User: The target is the bacterial protein FlgN: MTMLTTVPADGTAVGESPVPALLKLYARERELYVEVLQLSREQAAMIRRGESLAAVRRVLAAKRDRLDEVARLERLLIAPRRSWQGRHRGERLPAAADLQQVLQDLGGLIEEILMAEAENDRLFLEMARGGL

The starting minibinder is: SLSKKVVKIIREFFKDLIKYADPPGGKAQSRINSYLKRQGEIFLILLQKELEKLLDALINGDPKAKEKFKEFGLNDEQIKKLADAYKESKKN

Here is the predicted structure of the unmutated complex.
Amino acid sequence: MTMLTTVPADGTAVGESPVPALLKLYARERELYVEVLQLSREQAAMIRRGESLAAVRRVLAAKRDRLDEVARLERLLIAPRRSWQGRHRGERLPAAADLQQVLQDLGGLIEEILMAEAENDRLFLEMARGGL
Amino acid sequence: SLSKKVVKIIREFFKDLIKYADPPGGKAQSRINSYLKRQGEIFLILLQKELEKLLDALINGDPKAKEKFKEFGLNDEQIKKLADAYKESKKN
């Protein structure tokens, strides 16, 4: 349920702004995605070195833990994200520079993670074809 | 090769490799999860082949084989369940 602030604003929220909550949650998400990227690069290195399946499993489990926490954070983001969008209805967002920077960082991290996972996918296929 | 029942037990013990929470509205994480699900499926195939090589030694009480199953994160209860299922599958 969206909670509406009745005080007219000039596009900059005062008091009950969702921006502090968004910033806190997205900053934590950024930390988790940095860890996911590091683990994905470590995974590729482990596969290239021919490390054991048990070692690779531990990295996969560590990534799963981080992504499960991201999913939990995304559930917490629903209300403040809706509140932010509802107030402005597609107009300029009342963004703090810090929030905009975190969102840009997340976009770049996600792109790097997708590239790293595409490489890991290729390495897994090669391992299944050649190492068995 | 391993019976369907033994394979099902292995997949249940390692289902976390292919089960990922879908976040609401998260297209980017869904794309990442798709890669990890596929990697998990390939990993399970590789794991089944590795465990198959060890199952005879396991049911004969070889502690080296048991330690290998523990390295994959199985506890004593899980290892016993798998060993019992494998023994039963060999009776036919």
């Amino acid at each position: 349920m969206t909670m509406l602030t009745t005080v007219p604003a000039d596009g900059t929220a005062v008091g009950e702004s969702p921006v502090p909550a968004l910033l806190k949650l997205y900053a934590r998400e950024r930390e988790l995605y940095v860890e996911v990227l590091q683990l994905s690069r470590e995974q590729a290195a482990m596969i290239r070195r021919g490390e054991s399946l048990a070692a690779v499993r531990r990295v996969l489990a560590a990534k799963r833990d981080r992504l499960d926490e991201v999913a939990r954070l995304e559930r917490l983001l629903i209300a403040p994200r809706r509140s932010w969008q509802g107030r402005h209805r597609g107009e300029r967002l009342p963004a703090a520079a810090d929030l905009q920077q975190v969102l840009q960082d997340l976009g770049g991290l996600i792109e790097e993670i997708l590239m790293a996972e595409a490489e890991n996918d290729r390495l897994f296929l090669e391992m299944a074809r050649g190492g068995l | 090769s391993l019976s369907k029942k033994v394979v099902k037990i292995i997949r249940e013990f390692f289902k976390d490799l292919i089960k990922y929470a879908d976040p609401p509205g998260g297209k980017a994480q869904s794309r990442i999860n798709s890669y990890l699900k596929r990697q998990g499926e390939i990993f399970l195939i590789l794991l089944q082949k590795e465990l198959e090589k060890l199952l005879d030694a396991l049911i004969n009480g070889d502690p080296k084989a048991k330690e290998k199953f523990k390295e994959f994160g199985l506890n004593d209860e899980q290892i016993k369940k798998l060993a019992d299922a494998y023994k039963e599958s060999k009776k036919n």

All structures and binding outcomes here are computed predictions, untested by experiment.

The first design changes binder Leu17 to Gln and Phe43 to Met. Leu17, in helix 1, touches target Leu60, while Phe43, in helix 2, sits against target Leu53, Val56, Arg57, Leu60 and Phe124. Is the predicted effect beneficial, detrimental or neutral?

Expert: Neutral, so the starting design remains the baseline. Gln17 rests against target Arg57 instead, Met43 keeps the ring's partners, and binder Leu47 picks up target Leu53. Methionine is probably long and nonpolar enough to cover the same patch.

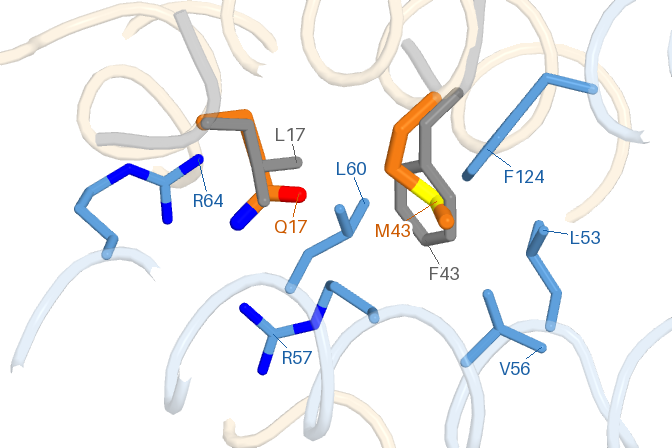
Binder Leu17 to Gln and Phe43 to Met, with old side chains gray, new ones orange, and target residues including Leu53, Arg57, Leu60 and Phe124 blue. Only one of the repeated predictions is pictured each time, with dashes for its possible hydrogen bonds; some don't hold up in repeat predictions, and the text doesn't count them.

User: Binder Lys19, in a loop, hydrogen-bonds through its backbone to target Arg64, and binder Arg38, in helix 2, forms a salt bridge with target Asp121. What is the expected consequence of Lys19 to Arg with Arg38 to Glu?

Expert: Predicted binding is essentially unchanged, and neither change is kept. Arg19 retains the backbone bond. Glu38 puts a like charge near target Asp121, but binder Gln39 gains a hydrogen bond to that aspartate, perhaps compensating.

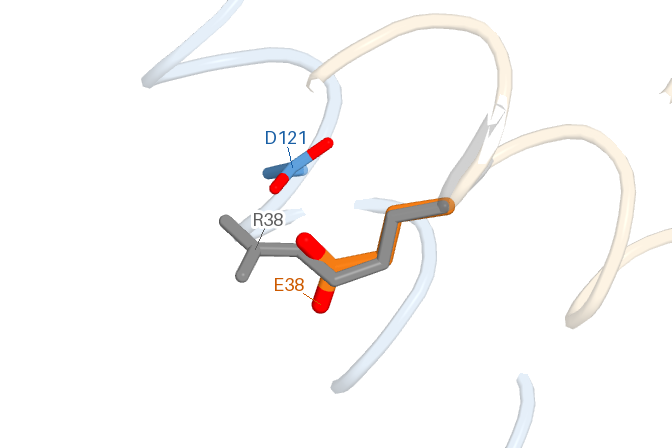
Binder Arg38 to Glu beside target Asp121.

User: In helix 1, binder Asp16 pairs with the charge of target Arg57 and meets target Arg64 through packing and a backbone hydrogen bond. Binder loop residue Ala21 grazes target Asp68 and Ala71. Do Asp16 to Pro and Ala21 to Glu strengthen or weaken the modeled complex?

Expert: They are predicted to strengthen it, and both enter the baseline. Pro16 keeps only the backbone bond, and Glu21 has no steady partner. Binder Pro24 loses target Glu74 and Arg75, and binder Phe43 loses target Val56. The contacts do not explain the gain, though proline might help by restricting the backbone.

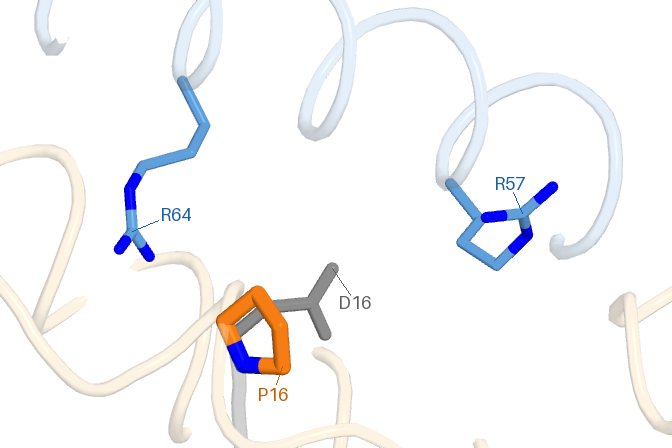
Binder Asp16 to Pro near target Arg57 and Arg64.

User: Binder loop residue Pro24 touches target Ile78, and binder Leu46, in helix 2, lies against target Leu53, Met127 and Ala128. In your view, is Pro24 to Ala with Leu46 to Tyr a gain or a loss?

Expert: Seemingly a loss in predicted binding, so the baseline stands. Tyr46 keeps leucine's partners and hydrogen-bonds to the backbone of target Met127 and Ala128. However, Ala24 shifts to target Arg75, binder Pro23 loses target Ala71 and Glu74, and binder Gln29 stops packing against target Leu67. A loosened loop may outweigh the new bonds, although either change could be responsible.

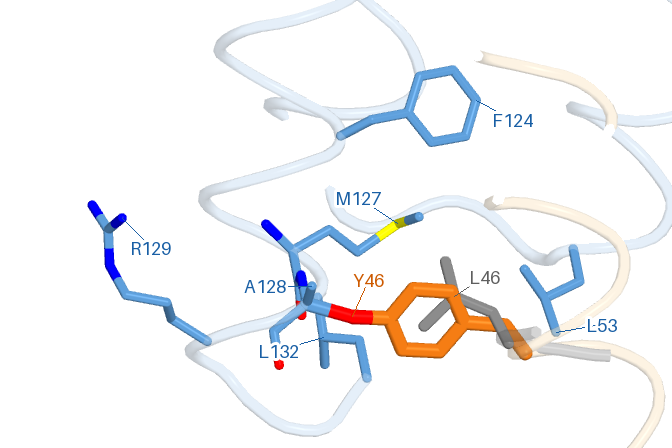
Binder Leu46 to Tyr among target Leu53, Met127 and Ala128.

User: Binder Glu71, in helix 3, brushes target Ala54 and Arg58, and binder loop residue Gly73 skims target Arg57. Do Glu71 to Asp and Gly73 to Ala bring stronger predicted binding than the baseline's?

Expert: Yes, stronger binding is predicted, and both are carried forward. The new residues still make only glancing contact. Elsewhere, binder Pro16, Phe43 and Leu46 gain packing against target Arg64, Phe124 and Leu132, respectively, while binder Phe72 loses its backbone bond to target Arg57. The benefit may be indirect, through how the helices settle.

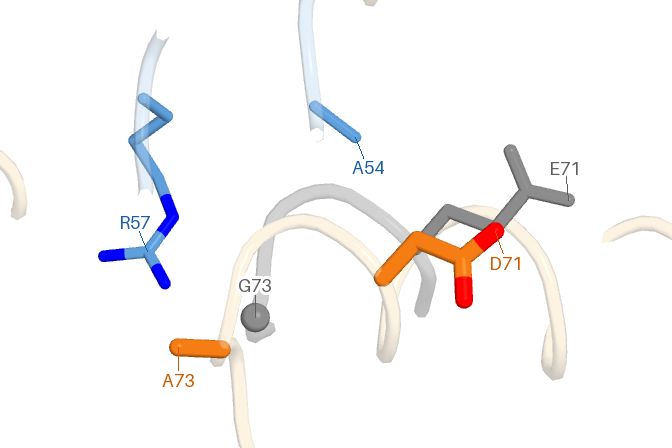
Binder Glu71 to Asp and Gly73 to Ala near target Ala54 and Arg57.

User: Binder Phe43 now touches target Leu53, Arg57, Leu60 and Phe124, and binder Leu46 touches target Leu53, Met127, Ala128 and Leu132. Which label fits Phe43 to Met with Leu46 to Val: beneficial, detrimental or neutral?

Expert: Detrimental, with a large predicted loss, so both are dropped. Met43 covers the same patch plus target Val56, but Val46 no longer reaches target Met127 or Leu132. Since Met43 is tolerated in the first design, valine's shorter reach is the likelier cause, though the baseline differs.

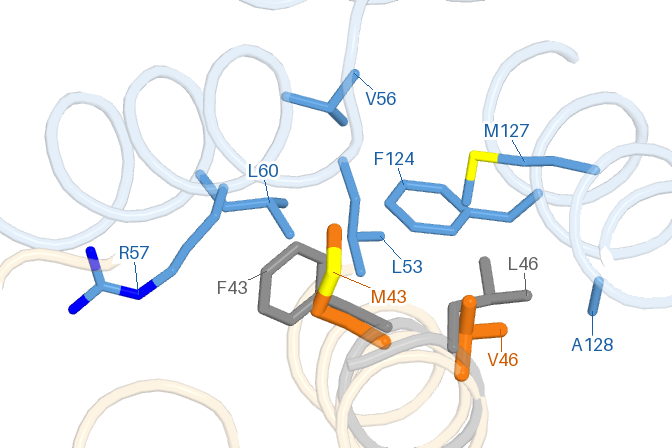
Binder Phe43 to Met and Leu46 to Val against target Leu53, Phe124, Met127 and Ala128.

User: Binder Gln39, in helix 2, hydrogen-bonds to target Gln43 and Glu117 and touches target Asn120 and Phe124. Binder Phe72, in helix 3, covers target Leu53, Ala54 and Arg57. What do Gln39 to Asn and Phe72 to Ile do to binding?

Expert: Predicted binding becomes much weaker, and the baseline holds. Asn39 keeps only target Gln43 and Phe124, and Ile72 only target Ala54. Binder Pro16, Phe43 and Leu46 also lose packing. Both new side chains probably reach too little of the target, but their effects cannot be separated.

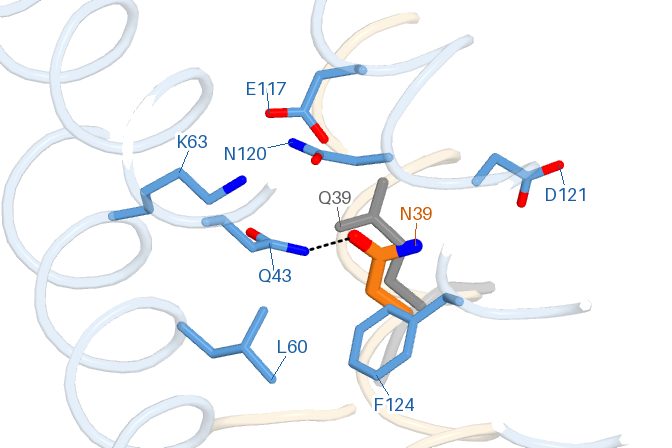
Binder Gln39 to Asn among target Gln43, Glu117, Asn120 and Phe124.

User: Binder Leu36, in helix 2, touches target Leu67, and binder Leu46 still meets target Leu53, Met127, Ala128 and Leu132. Do Leu36 to Asn and Leu46 to Ile strengthen or weaken the complex?

Expert: Neither, by prediction, so they are not adopted. Asn36 keeps its packing and adds hydrogen bonds to target Lys63 and Glu117, as an amide can both accept and donate. Ile46 loses only target Leu132. The changes may offset each other, or each may matter little.

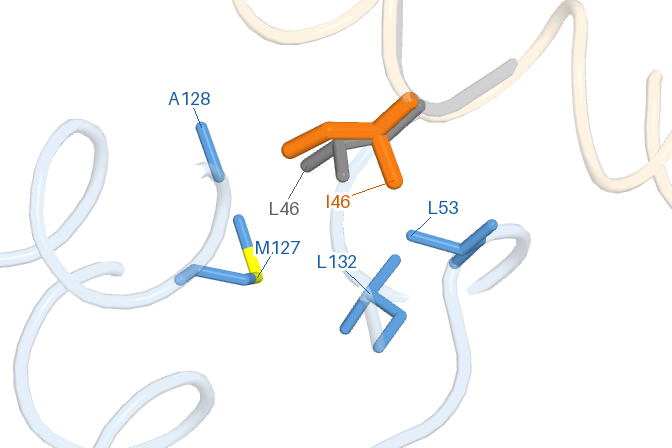
Binder Leu46 to Ile beside target Leu53, Met127, Ala128 and Leu132.

User: In helix 2, binder Ile42 rests on target Phe124 and Leu125, and binder Lys53 just reaches target Leu132. Is Ile42 to Val with Lys53 to Gly a gain or a loss?

Expert: Seemingly a wash in the predictions, leaving the baseline as it is. Val42 keeps target Phe124 but loses target Leu125, and Gly53 makes no lasting contact. The lost contacts appear to contribute little.

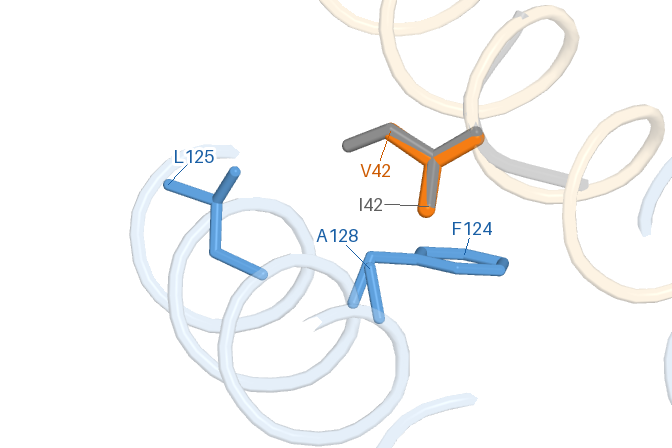
Binder Ile42 to Val near target Phe124 and Leu125.

User: Binder Phe14, in helix 1, leans on target Arg57, and binder Ala28, in helix 2, on target Ile110. Do Phe14 to Tyr and Ala28 to Ser give stronger binding than the baseline?

Expert: No, predicted binding about matches the baseline, which stays. Tyr14 only grazes target Arg57, Ser28 still meets target Ile110, and binder Leu46 loses target Leu132. The added hydroxyls find no hydrogen-bond partner on the target, which may be why nothing is gained.

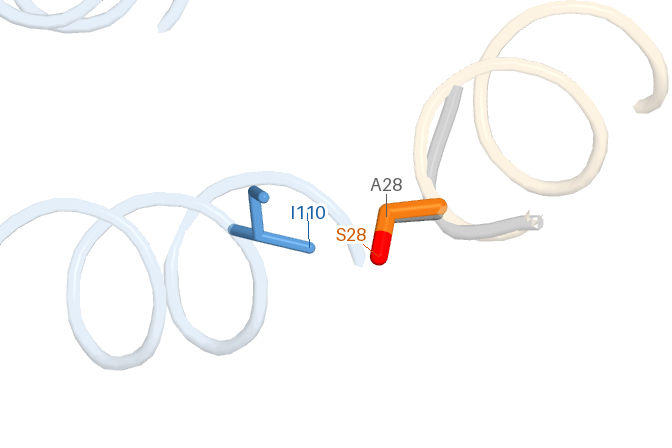
Binder Ala28 to Ser against target Ile110.

User: In the binder's loops, Pro23 sits against target Ala71 and Glu74, and binder Ala73 brushes target Arg57. Is Pro23 to Leu with Ala73 to Thr beneficial, detrimental or neutral?

Expert: Detrimental to predicted binding, so neither is kept. Thr73 gains a hydrogen bond to target Arg57, but Leu23 loses target Glu74, and binder Pro16 and Gln39 shed some packing. Proline may hold the loop in a shape that fits the target, though threonine could share the blame.

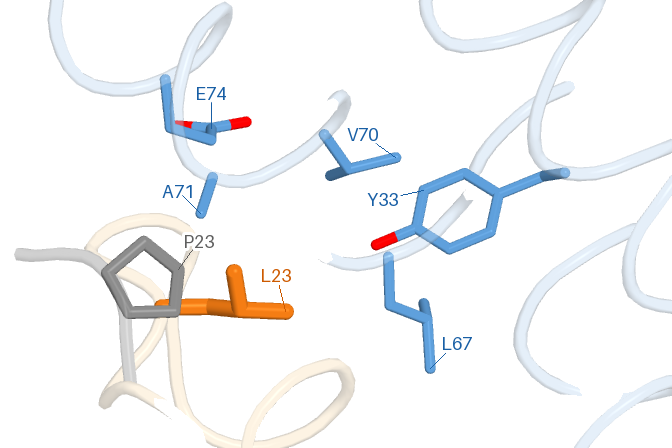
Binder Pro23 to Leu near target Ala71 and Glu74.

User: Binder Tyr35, in helix 2, lies across target Leu114, Glu117, Ala118 and Asp121, while binder Leu36 touches target Leu67. What follows from Tyr35 to Trp with Leu36 to Ala?

Expert: Computed binding stays about the same, and the baseline is retained. Trp35 loses only target Leu114, and Ala36 makes just faint contact. Binder Ile32 gains target Tyr33, and binder Gln39 bonds to target Lys63, possibly offsetting the lost packing.

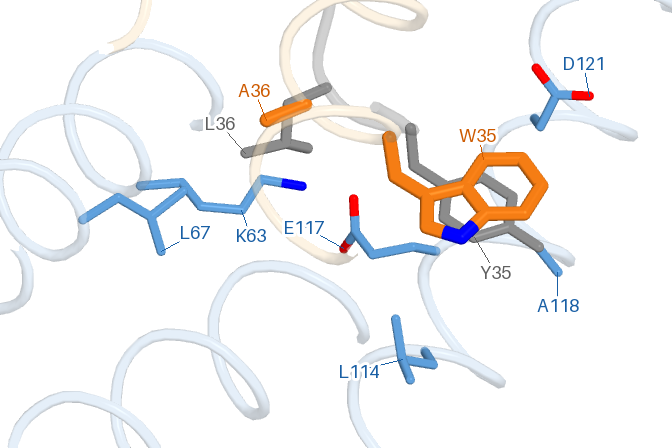
Binder Tyr35 to Trp and Leu36 to Ala facing target Leu67, Leu114, Glu117 and Asp121.

User: In helix 2, binder Gln29 hydrogen-bonds to the backbone of target Leu67 and touches that residue and target Val70. Binder Leu47 skims target Leu53. Do Gln29 to Ala and Leu47 to Asp strengthen or weaken the complex?

Expert: They greatly weaken it in the prediction and are discarded. The binder cannot be placed reliably on the target, so there are no new contacts to interpret. Aspartate may put a charge in nonpolar surroundings or disturb the binder's fold, and alanine may give up useful packing.

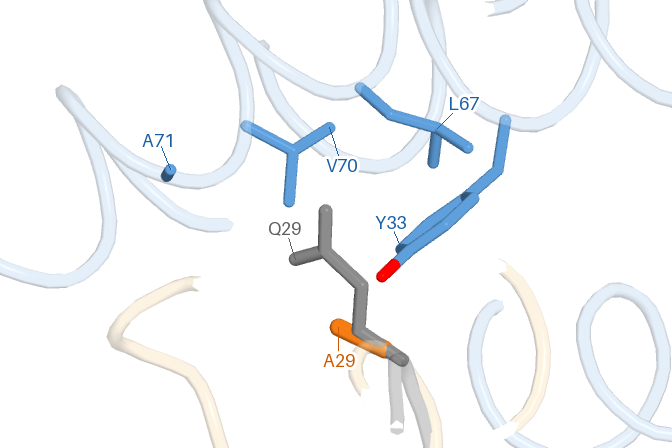
Binder Gln29 to Ala with target Leu67 and Val70.

User: Binder Gln29 still meets target Leu67 and Val70, and binder Arg38 has its salt bridge to target Asp121. Would you call Gln29 to Val with Arg38 to Ser a gain or a loss?

Expert: Seemingly neither for predicted binding, so the baseline stands. Val29 keeps only target Val70, Ser38 hardly reaches target Asp121, and binder Ile32 gains target Tyr33. Both glutamine's hydrogen bond and the salt bridge appear dispensable.

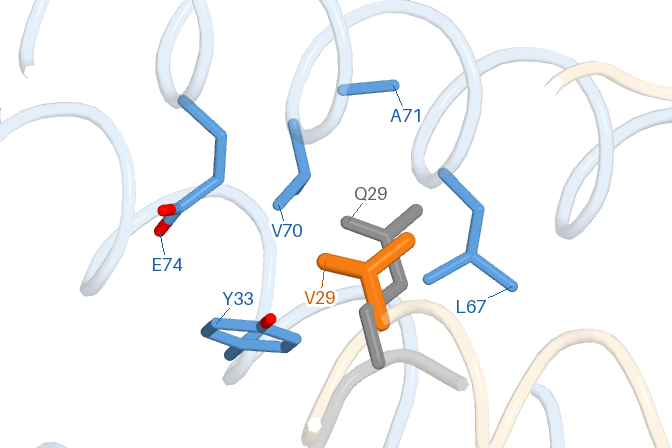
Binder Gln29 to Val near target Tyr33, Leu67 and Val70.

User: Binder Gln29 and Leu36 both touch target Leu67, the glutamine also meeting target Val70. Does Gln29 to Val with Leu36 to Asn bring stronger binding than the baseline's?

Expert: Yes, stronger binding is predicted, and this becomes the baseline. Val29 rests on target Val70, while Asn36 touches target Leu67 and hydrogen-bonds to target Lys63 and Glu117. Binder Gln39 also bonds to that lysine, binder Pro23 gains target Arg75, and binder Ile32 trades target Leu114 for target Tyr33. Valine plausibly suits its nonpolar neighbor and asparagine its charged ones. Each change appears earlier in a neutral pair, so they may cooperate, or their earlier companions may mask a benefit.

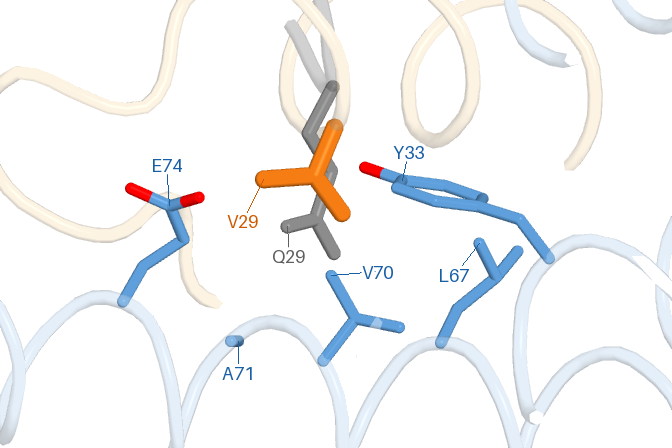
Binder Gln29 to Val among target Tyr33, Leu67, Val70 and Ala71.

User: Binder Pro23 now touches target Ala71, Glu74 and Arg75, and binder Pro24 touches target Ile78. Is Pro23 to Tyr with Pro24 to Gln beneficial, detrimental or neutral?

Expert: Detrimental, by prediction, so the prolines stay. Tyr23 keeps only target Glu74, Gln24 finds no stable partner, and binder Val29 loses target Val70. As with the other replacements here, a more flexible loop may fit less well.

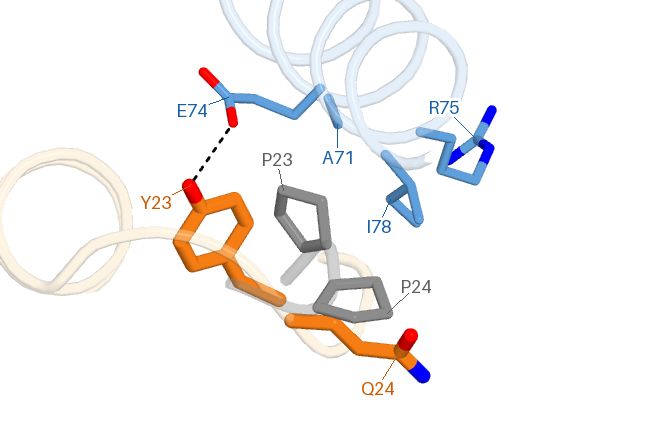
Binder Pro23 to Tyr and Pro24 to Gln along target Ala71, Glu74, Arg75 and Ile78.

User: Binder Glu21 grazes target Ala71 and Arg75, and binder Leu46 meets target Leu53, Met127 and Ala128. What consequence do Glu21 to Lys and Leu46 to Lys have?

Expert: Essentially none for predicted binding, and neither is adopted. Lys21 remains peripheral. Lys46 loses target Ala128 but keeps target Leu53 and Met127, hydrogen-bonding to the latter's backbone. Its long carbon chain probably stands in for leucine.

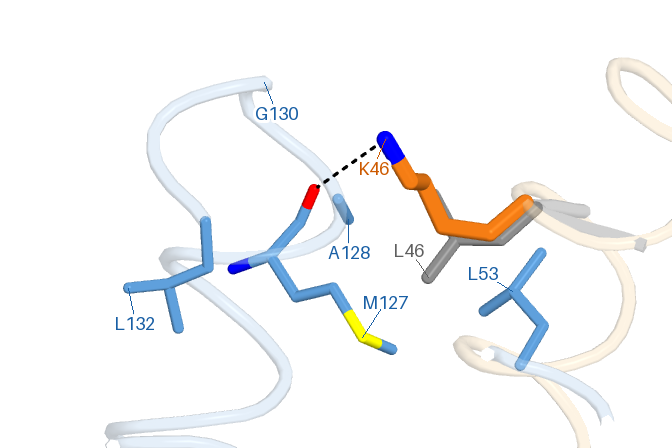
Binder Leu46 to Lys beside target Leu53, Met127 and Ala128.

User: Which design is best overall?

Expert: The one carrying Asp16 to Pro, Ala21 to Glu, Gln29 to Val, Leu36 to Asn, Glu71 to Asp and Gly73 to Ala. It is predicted to bind far better than the start, with a confidently modeled interface. Its sequence is: SLSKKVVKIIREFFKPLIKYEDPPGGKAVSRINSYNKRQGEIFLILLQKELEKLLDALINGDPKAKEKFKDFALNDEQIKKLADAYKESKKN

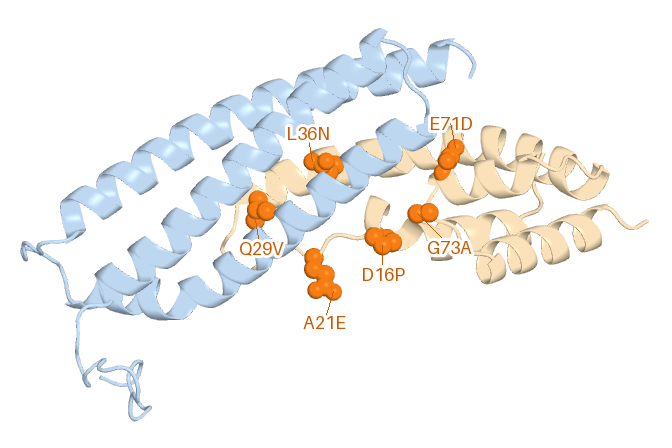
The final complex, with the target pale blue, the binder pale orange and side chains that differ from the start as orange spheres.

User: What does this target want from a binder?

Expert: The predictions favor an interface carried mainly by binder helix 2. Binder Phe43 and Leu46, helped by Ile42 and by Phe72 from helix 3, cover the nonpolar patch around target Leu53, Phe124 and Met127. Reach seems to matter at binder position 46: isoleucine and lysine are tolerated, while valine and bulky tyrosine appear in losing pairs.

Target Lys63 and Glu117 favor amides, supplied by binder Asn36 and Gln39, with an aromatic ring alongside at binder position 35. Nonpolar binder Val29 and Ile32 suit target Val70 and Leu67. The predictions also favor binder prolines at 16, 23 and 24, and retain backbone bonds to target Arg64, while the salt bridge at binder position 38 looks optional.

They disfavor replacing binder Pro23 or Pro24, shortening binder Gln39 and Phe72 together, and combining binder Ala29 with Asp47. Because every change comes in a pair, preferences at single positions remain inferences.